The target was a TrmB family transcriptional regulator from Acidianus, or possibly one domain of it: MERESISRYSSVLSTNSGLKVRSDQLIKAIYGLSETDLMVLKALTELNNATANQISKRINVNKSSVIKSLKILNERGFVERSKSRSAGKGRPTFVYTINIQLPSKIREDLKQLAESF

The binder began as this nanobody: QVQLQESGGGLVAAGGSLRLSCAASGNTSRIRTMGWYRQAPGKERELVASISIFGFADYADSVKGRFTISRDNAKNTVYLAMASLKPEDTAVYYCAAIDQRDGYYDVHEESAYDYWGQGTQVTVSS

Predicted structure:
């Protein structure tokens, strides 16, 4: 079975020497992310200010695994957590969004890795 | 207020290529995700591709591997490079953009898009 849903979220990076790498696989490898971490990250490129439950339903992964990945992604600076003001009366719910600085962070990390060669 | 203007549509033979452009003007600092929708005769309008301000792209299954969305933030322009075109790709193609907001949205929901271009016709002949 082809994994088309995963490839829908990834561009291909190329060099003049002809190297081609999927950007999602590069990010996964550089930052040591699990497949679930990557699935959660990709979901947040589509959803803004989403709850763990909304992400869980989007990627069909149990909520506890999503929460675990969100913690990892937040600790590594990929996603931000905030409290949503409740539309009803209940307790504020955590919502998650991609760190707006993520493209800059990745670019800077790659630059520093290249300099360490 | 933001205005979107598409260009690059036309008639092309099957197997051919086209490149659509969409230039945004007005209060463009408010623009977040941009995308391309298409509507073929007798069908509902569907998302073809979207691209975030971070450059993360999403594609409909029907165009994966043949279409590439890209974005030039300096020019406030989004592009759709279409290759290996098929008669089934014949449609009016619309540029759309999501306005800045703090609330929930999903880029796959048409209602998330606040701004729409007037559309450009792409016709693929056999």
């Amino acid at each position: 079975m082809e994994r088309e849903s995963i490839s829908r979220y990834s561009s291909v990076l190329s060099t003049n020497s002809g190297l081609k790498v999927r950007s999602d696989q590069l990010i996964k490898a550089i930052y040591g992310l699990s497949e679930t971490d990557l699935m959660v990250l990709k979901a947040l490129t589509e959803l803004n200010n989403a709850t763990a439950n909304q992400i869980s339903k989007r990627i069909n992964v149990n909520k506890s695994s999503v929460i675990k990945s969100l913690k990892i992604l937040n600790e590594r600076g990929f996603v931000e957590r905030s409290k949503s003001r409740s539309a009803g009366k209940g307790r504020p719910t955590f919502v998650y969004t991609i760190n707006i600085q993520l493209p800059s962070k990745i670019r800077e990390d790659l630059k520093q890795l290249a300099e360490s060669f | 207020q933001v205005q979107l203007q598409e260009s690059g549509g036309g008639l092309v033979a099957a197997g051919g290529s086209l490149r659509l452009s969409c230039a945004a003007s007005g209060n463009t600092s408010r623009i977040r995700t941009m995308g391309w929708y298409r509507q073929a005769p007798g069908k509902e309008r569907e998302l073809v591709a979207s691209i975030s301000i971070f450059g993360f792209a999403d594609y409909a299954d029907s165009v994966k591997g043949r279409f590439t969305i890209s974005r030039d933030n300096a020019k406030n322009t989004v592009y759709l490079a279409m290759a290996s075109l098929k008669p089934e790709d014949t449609a009016v193609y619309y540029c759309a953009a999501i306005d800045q907001r703090d609330g929930y949205y999903d880029v796959h929901e048409e209602s998330a898009y606040d701004y729409w271009g007037q559309g450009t016709q792409v016709t693929v002949s056999s």

At the starting site, the nanobody's CDR2 lay against target Thr45, Ile98, Ile100 and Pro103, while CDR3 ran along target Glu46 to Ala50 and reached Gln54 and Arg58. Numbering is sequential along each chain, rather than by an antibody scheme. Nothing was measured: the structures were predicted, and each change in binding was a computed judgment of the variant's interface.

The first trial combined D102N and Y104D in CDR3. Binder Asp102 had hydrogen-bonded through its backbone to target Asn49, and Tyr104 had rested on target Leu47, Ala50 and Gln54. The predicted effect was strongly negative, with no reliable placement of the binder. Trading an aromatic ring for a charge beside leucine may have been costly, but neither replacement was tested alone.

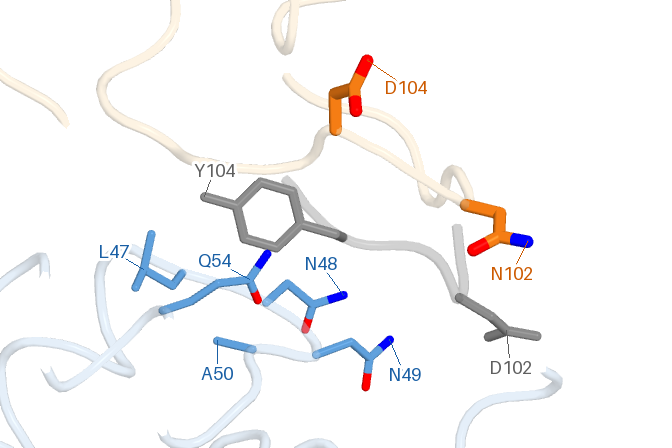
Y104D and D102N are overlaid on the template's pose near target Leu47, Asn49 and Gln54, with old side chains gray, new ones orange and target residues blue. Each close-up shows one of several predicted models, with close polar atoms joined by dashes; the text goes by what most predictions agree on, which may be fewer bonds.

Next came F54T with D102R. Binder Phe54, in CDR2, had touched target Ile98, Ile100 and Pro103, while Asp102 had its bond to target Asn49. The pair was expected to reduce affinity sharply, and the pose became uncertain. Threonine may have been too small and polar for that hydrophobic patch, though the charge reversal could also have mattered.

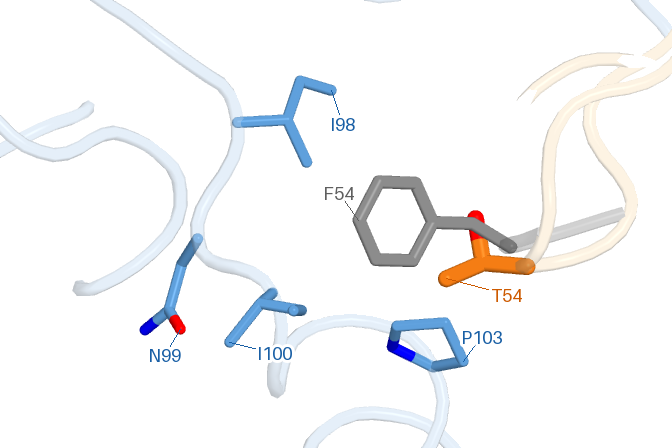
F54T is overlaid on the template's pose beside target Ile98, Ile100 and Pro103.

The third trial paired D58E with D102N. Binder Asp58 had sat near the like-charged target Glu46, and Asp102 beside target Asn49. Here the predicted effect was negative. No dependable pose emerged to explain it, although glutamate would have preserved any repulsion.

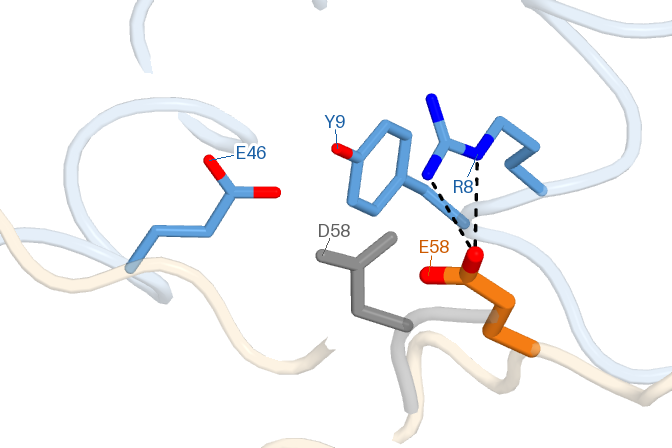
D58E is shown with target Arg8, Tyr9 and Glu46.

The fourth trial introduced G55L and H108Y. Binder Gly55 had no consistent partner, while His108 had leaned on target Glu46 and hydrogen-bonded to target Arg58. These replacements were expected to enhance affinity, and the variant became the template, the design on which further trials were built.

Leu55 formed backbone hydrogen bonds with target Ser11. Tyr108 lay against target Ile6, Glu46 and Arg58, bonding to Glu46. Elsewhere, binder Arg32 gained hydrogen bonds to the backbone of target Leu44, Thr45 and Leu47. The whole nanobody may have seated better, though this trial could not credit either replacement alone.

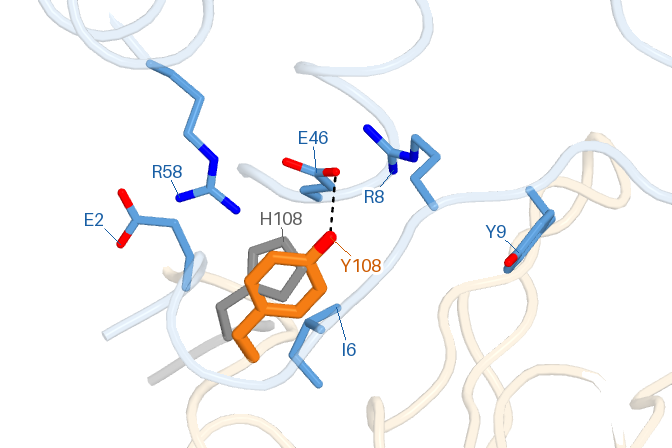
H108Y appears among target Ile6, Glu46 and Arg58.

F56P then replaced a CDR2 ring that had contacted target Asp24, Ile27, Lys42 and Thr45. A large reduction in affinity was expected, and the binder could not be placed with confidence. Proline probably sacrificed the broad aromatic surface while constraining the loop's backbone.

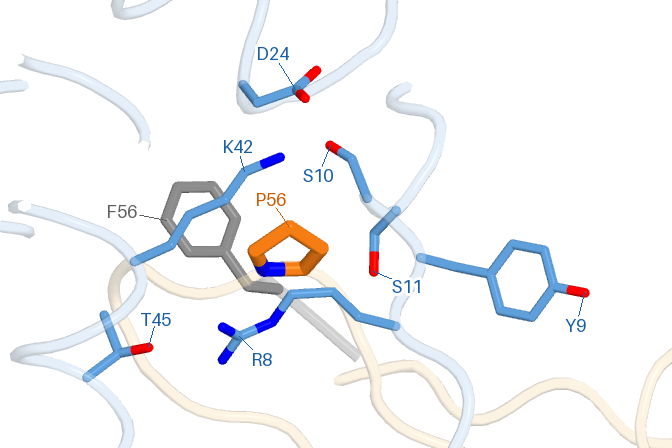
F56P is overlaid on the template's pose near target Asp24, Lys42 and Thr45.

The sixth trial made S29A and R32K in CDR1. Binder Ser29 had only grazed target Ile100, whereas Arg32 had bonded to target Asn48 and the backbone of Leu44, Thr45 and Leu47. The predicted effect was negative. Ala29 remained peripheral. Lys32 kept target Asn48 and touched target Ile100 but lost the backbone bonds, the likelier source of trouble.

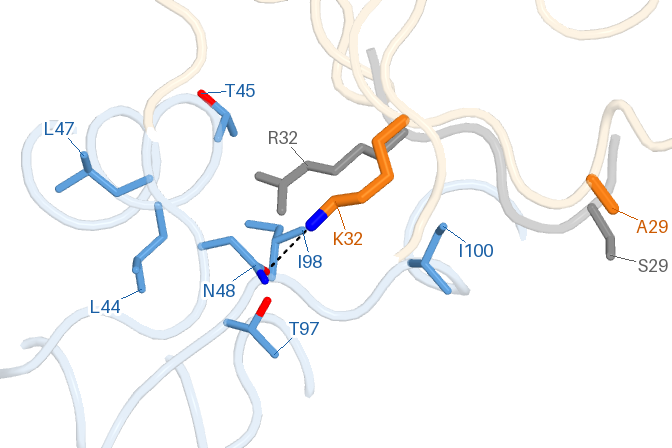
R32K and S29A are shown with target Leu44, Thr45, Leu47, Asn48 and Ile100.

L55K changed the binder residue whose backbone had bonded to target Ser11. It was expected to reduce affinity greatly. Lys55 retained those bonds and even nestled against the serine, yet binder Arg32 lost its hold on the target backbone. The added charge may have shifted the nanobody, since the local contacts did not explain the loss.

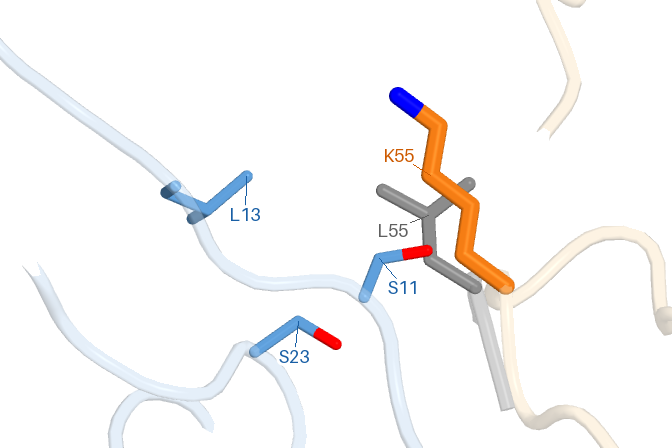
L55K appears beside target Ser11, Leu13 and Ser23.

The eighth trial joined F56H to V107N. Binder Phe56 had covered target Asp24, Ile27, Lys42 and Thr45, while Val107 had touched target Glu46 and paired with its backbone. The predicted effect was again strongly negative, leaving no trustworthy pose. Both replacements made hydrophobic side chains more polar, and either could have spoiled the packing.

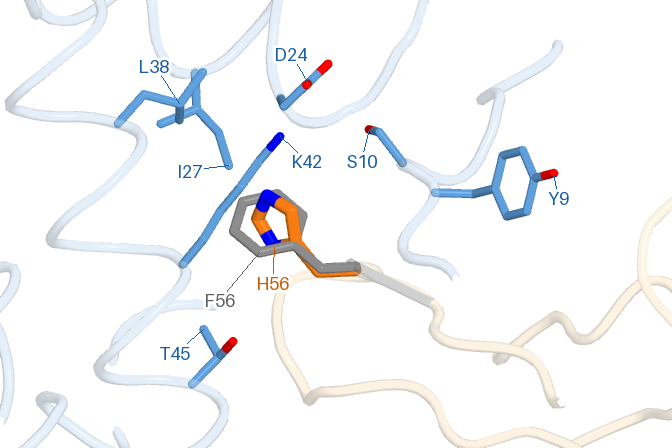
F56H is overlaid on the template's pose near target Asp24, Ile27, Lys42 and Thr45.

R32K was then tried alone, replacing the arginine that had bridged target Leu44, Thr45, Leu47 and Asn48. It was expected to reduce affinity. Lys32 bonded to target Asn48 and Thr97 but missed the backbone, and binder Gln100 lost its own bonds to those two residues. Positive charge apparently was not enough: arginine's branched guanidinium can reach several carbonyls across a wider span than lysine's amine.

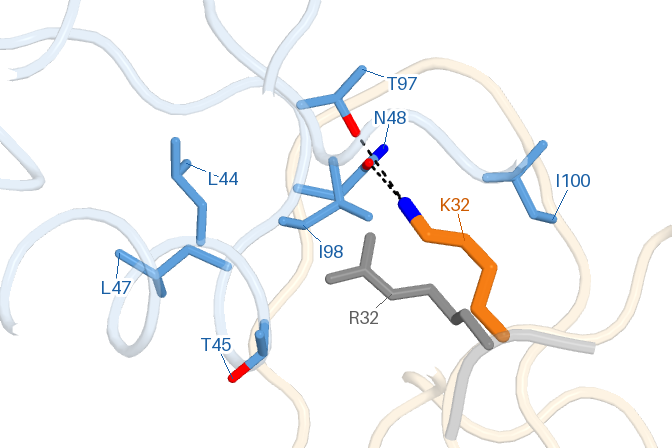
R32K is shown with target Leu44, Thr45, Leu47, Asn48 and Thr97.

The tenth trial combined I31V and F54W. Binder Ile31 had brushed target Ile100. Phe54 had sat among target Ile27, Leu41, Thr45, Ile98, Leu102 and Ile106, its backbone bonded to target Ser23. A steep drop in affinity was predicted. Val31 made no lasting contact, Trp54 gained target Pro103 but lost Leu41 and Ser23, and binder Arg32 and Gln100 shed some hydrogen bonds. Tryptophan may have been too bulky for the pocket, though its effect was not isolated.

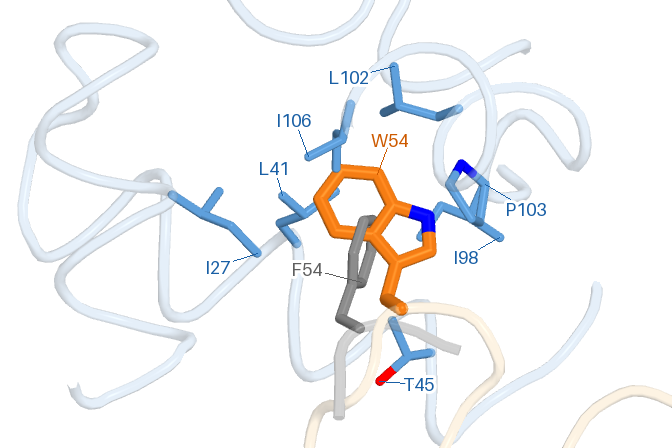
F54W appears among target Ile27, Leu41, Ile98, Leu102 and Pro103.

With A57V, the change fell on a CDR2 alanine that had paired backbone to backbone with target Tyr9. The predicted effect was positive, and Val57 entered the template. It kept the pairing and added side-chain contact with that tyrosine, as did binder Phe56 and Asp58. Valine favors an extended backbone and offers more hydrophobic surface, which perhaps outweighed a lost salt bridge between binder Asp58 and target Arg8.

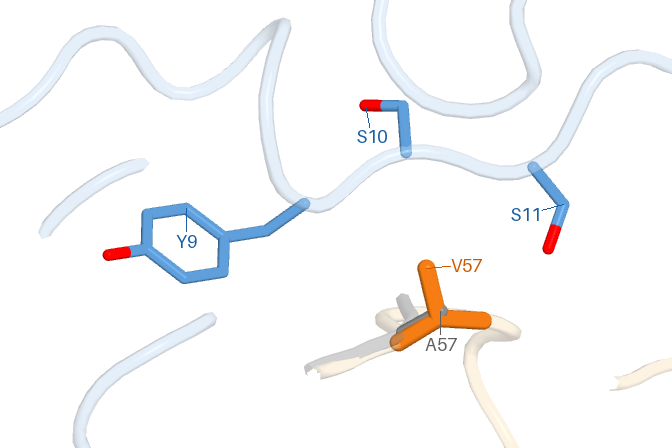
A57V is shown beside target Tyr9, Ser10 and Ser11.

The twelfth trial was F54L. In this template, binder Phe54 had touched target Ile27, Leu41, Thr45, Phe78, Leu102 and Ile106. Leucine was expected to enhance affinity and was carried forward. It gave up target Phe78 and Ile106 but reached Ile98, and the backbones of binder Leu54 and Leu55 bonded to target Ser23. A smaller, still hydrophobic side chain probably let the loop settle more snugly.

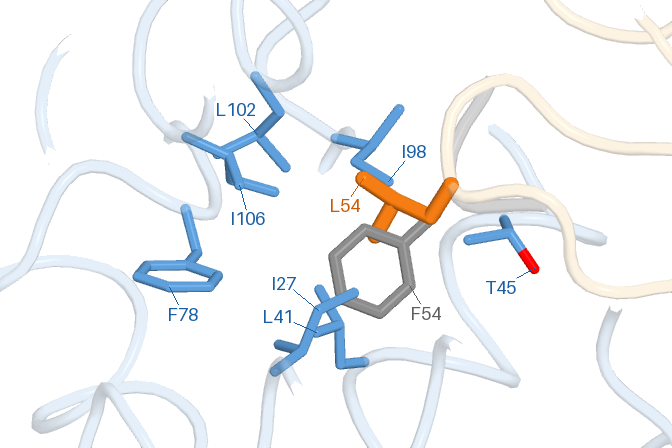
F54L appears among target Ile27, Leu41, Phe78, Ile98 and Leu102.

V57T followed. Binder Val57 had lain against target Tyr9 and Ser10, with backbone bonds to target Ser7 and Tyr9. The predicted effect was roughly neutral, so the template stood. Thr57 kept only the backbone pairing with target Tyr9. Its similar branched shape may have sufficed to hold that conformation.

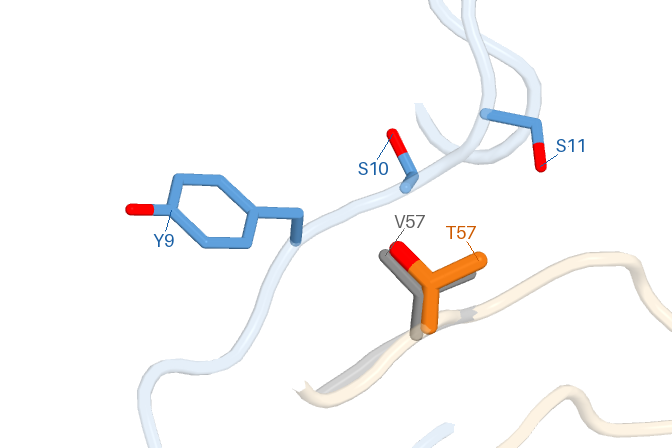
V57T is shown beside target Tyr9, Ser10 and Ser11.

Y108H restored the original histidine where binder Tyr108 had touched target Arg3 and Glu46 and bonded to the latter. Affinity was expected to stay about the same, and tyrosine was retained. His108 contacted target Ile6 and Glu46 and bonded to target Arg58, although binder Leu54 lost its bond to target Ser23. Either ring seemed adequate, hinting that G55L had mattered more in the fourth trial.

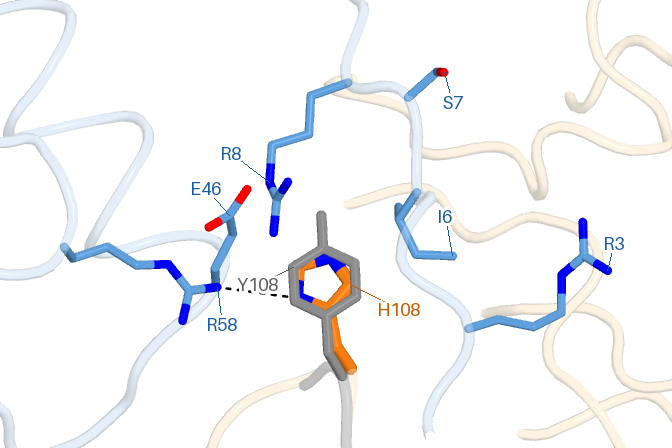
Y108H appears with target Arg3, Ile6, Glu46 and Arg58.

D58V replaced a binder aspartate that had only skimmed target Arg3, Ser7 and Tyr9. Essentially no change was predicted, and the template kept Asp58. Val58 met target Ile6 and Arg8, while binder Lys64 exchanged contact with target Tyr9 for a bond to target Ser7. These contacts at the rim apparently added little.

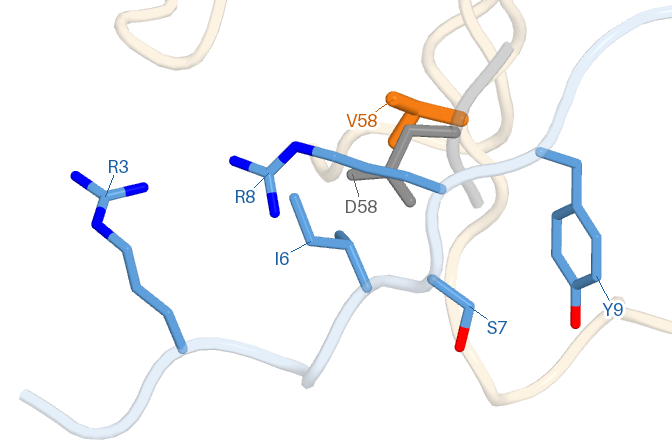
D58V is shown near target Ile6, Ser7, Arg8 and Tyr9.

The best design overall carried F54L, G55L, A57V and H108Y, which together were expected to enhance affinity greatly over the start: QVQLQESGGGLVAAGGSLRLSCAASGNTSRIRTMGWYRQAPGKERELVASISILLFVDYADSVKGRFTISRDNAKNTVYLAMASLKPEDTAVYYCAAIDQRDGYYDVYEESAYDYWGQGTQVTVSS

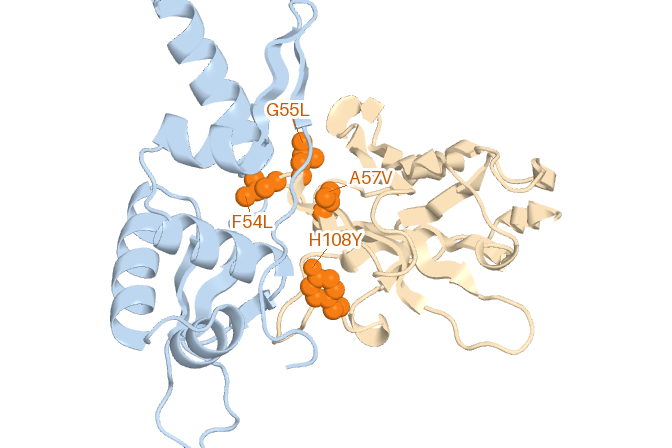
The final complex has the target in pale blue and the binder in pale orange, with side chains that differ from the start as orange spheres.

What did this target want from a binder? The predictions favored a hydrophobic CDR2 with its backbone bonded to target Tyr9, Ser11 and Ser23. Leucine at binder position 54 suited the pocket lined by target Ile27, Leu41, Thr45, Ile98 and Leu102. Beside it, they favored leucine at 55, phenylalanine at 56, and a branched valine or threonine at 57. In CDR1, they preferred arginine at 32, reaching the target backbone around Leu44 and Thr45.

CDR3 supplied the rest of the modelled interface, with backbone pairing to target Glu46 and Asn48, binder Tyr104 on target Leu47, and binder Asp106 in a salt bridge with target Arg58. Binder position 108 accepted tyrosine or histidine, and 58 accepted aspartate or valine.

The predictions argued against lysine at binder positions 32 or 55 and proline at 56. With less certainty, because these came only in pairs, they also disfavored threonine or tryptophan at 54, histidine at 56, glutamate at 58, asparagine or arginine at 102, aspartate at 104 and asparagine at 107.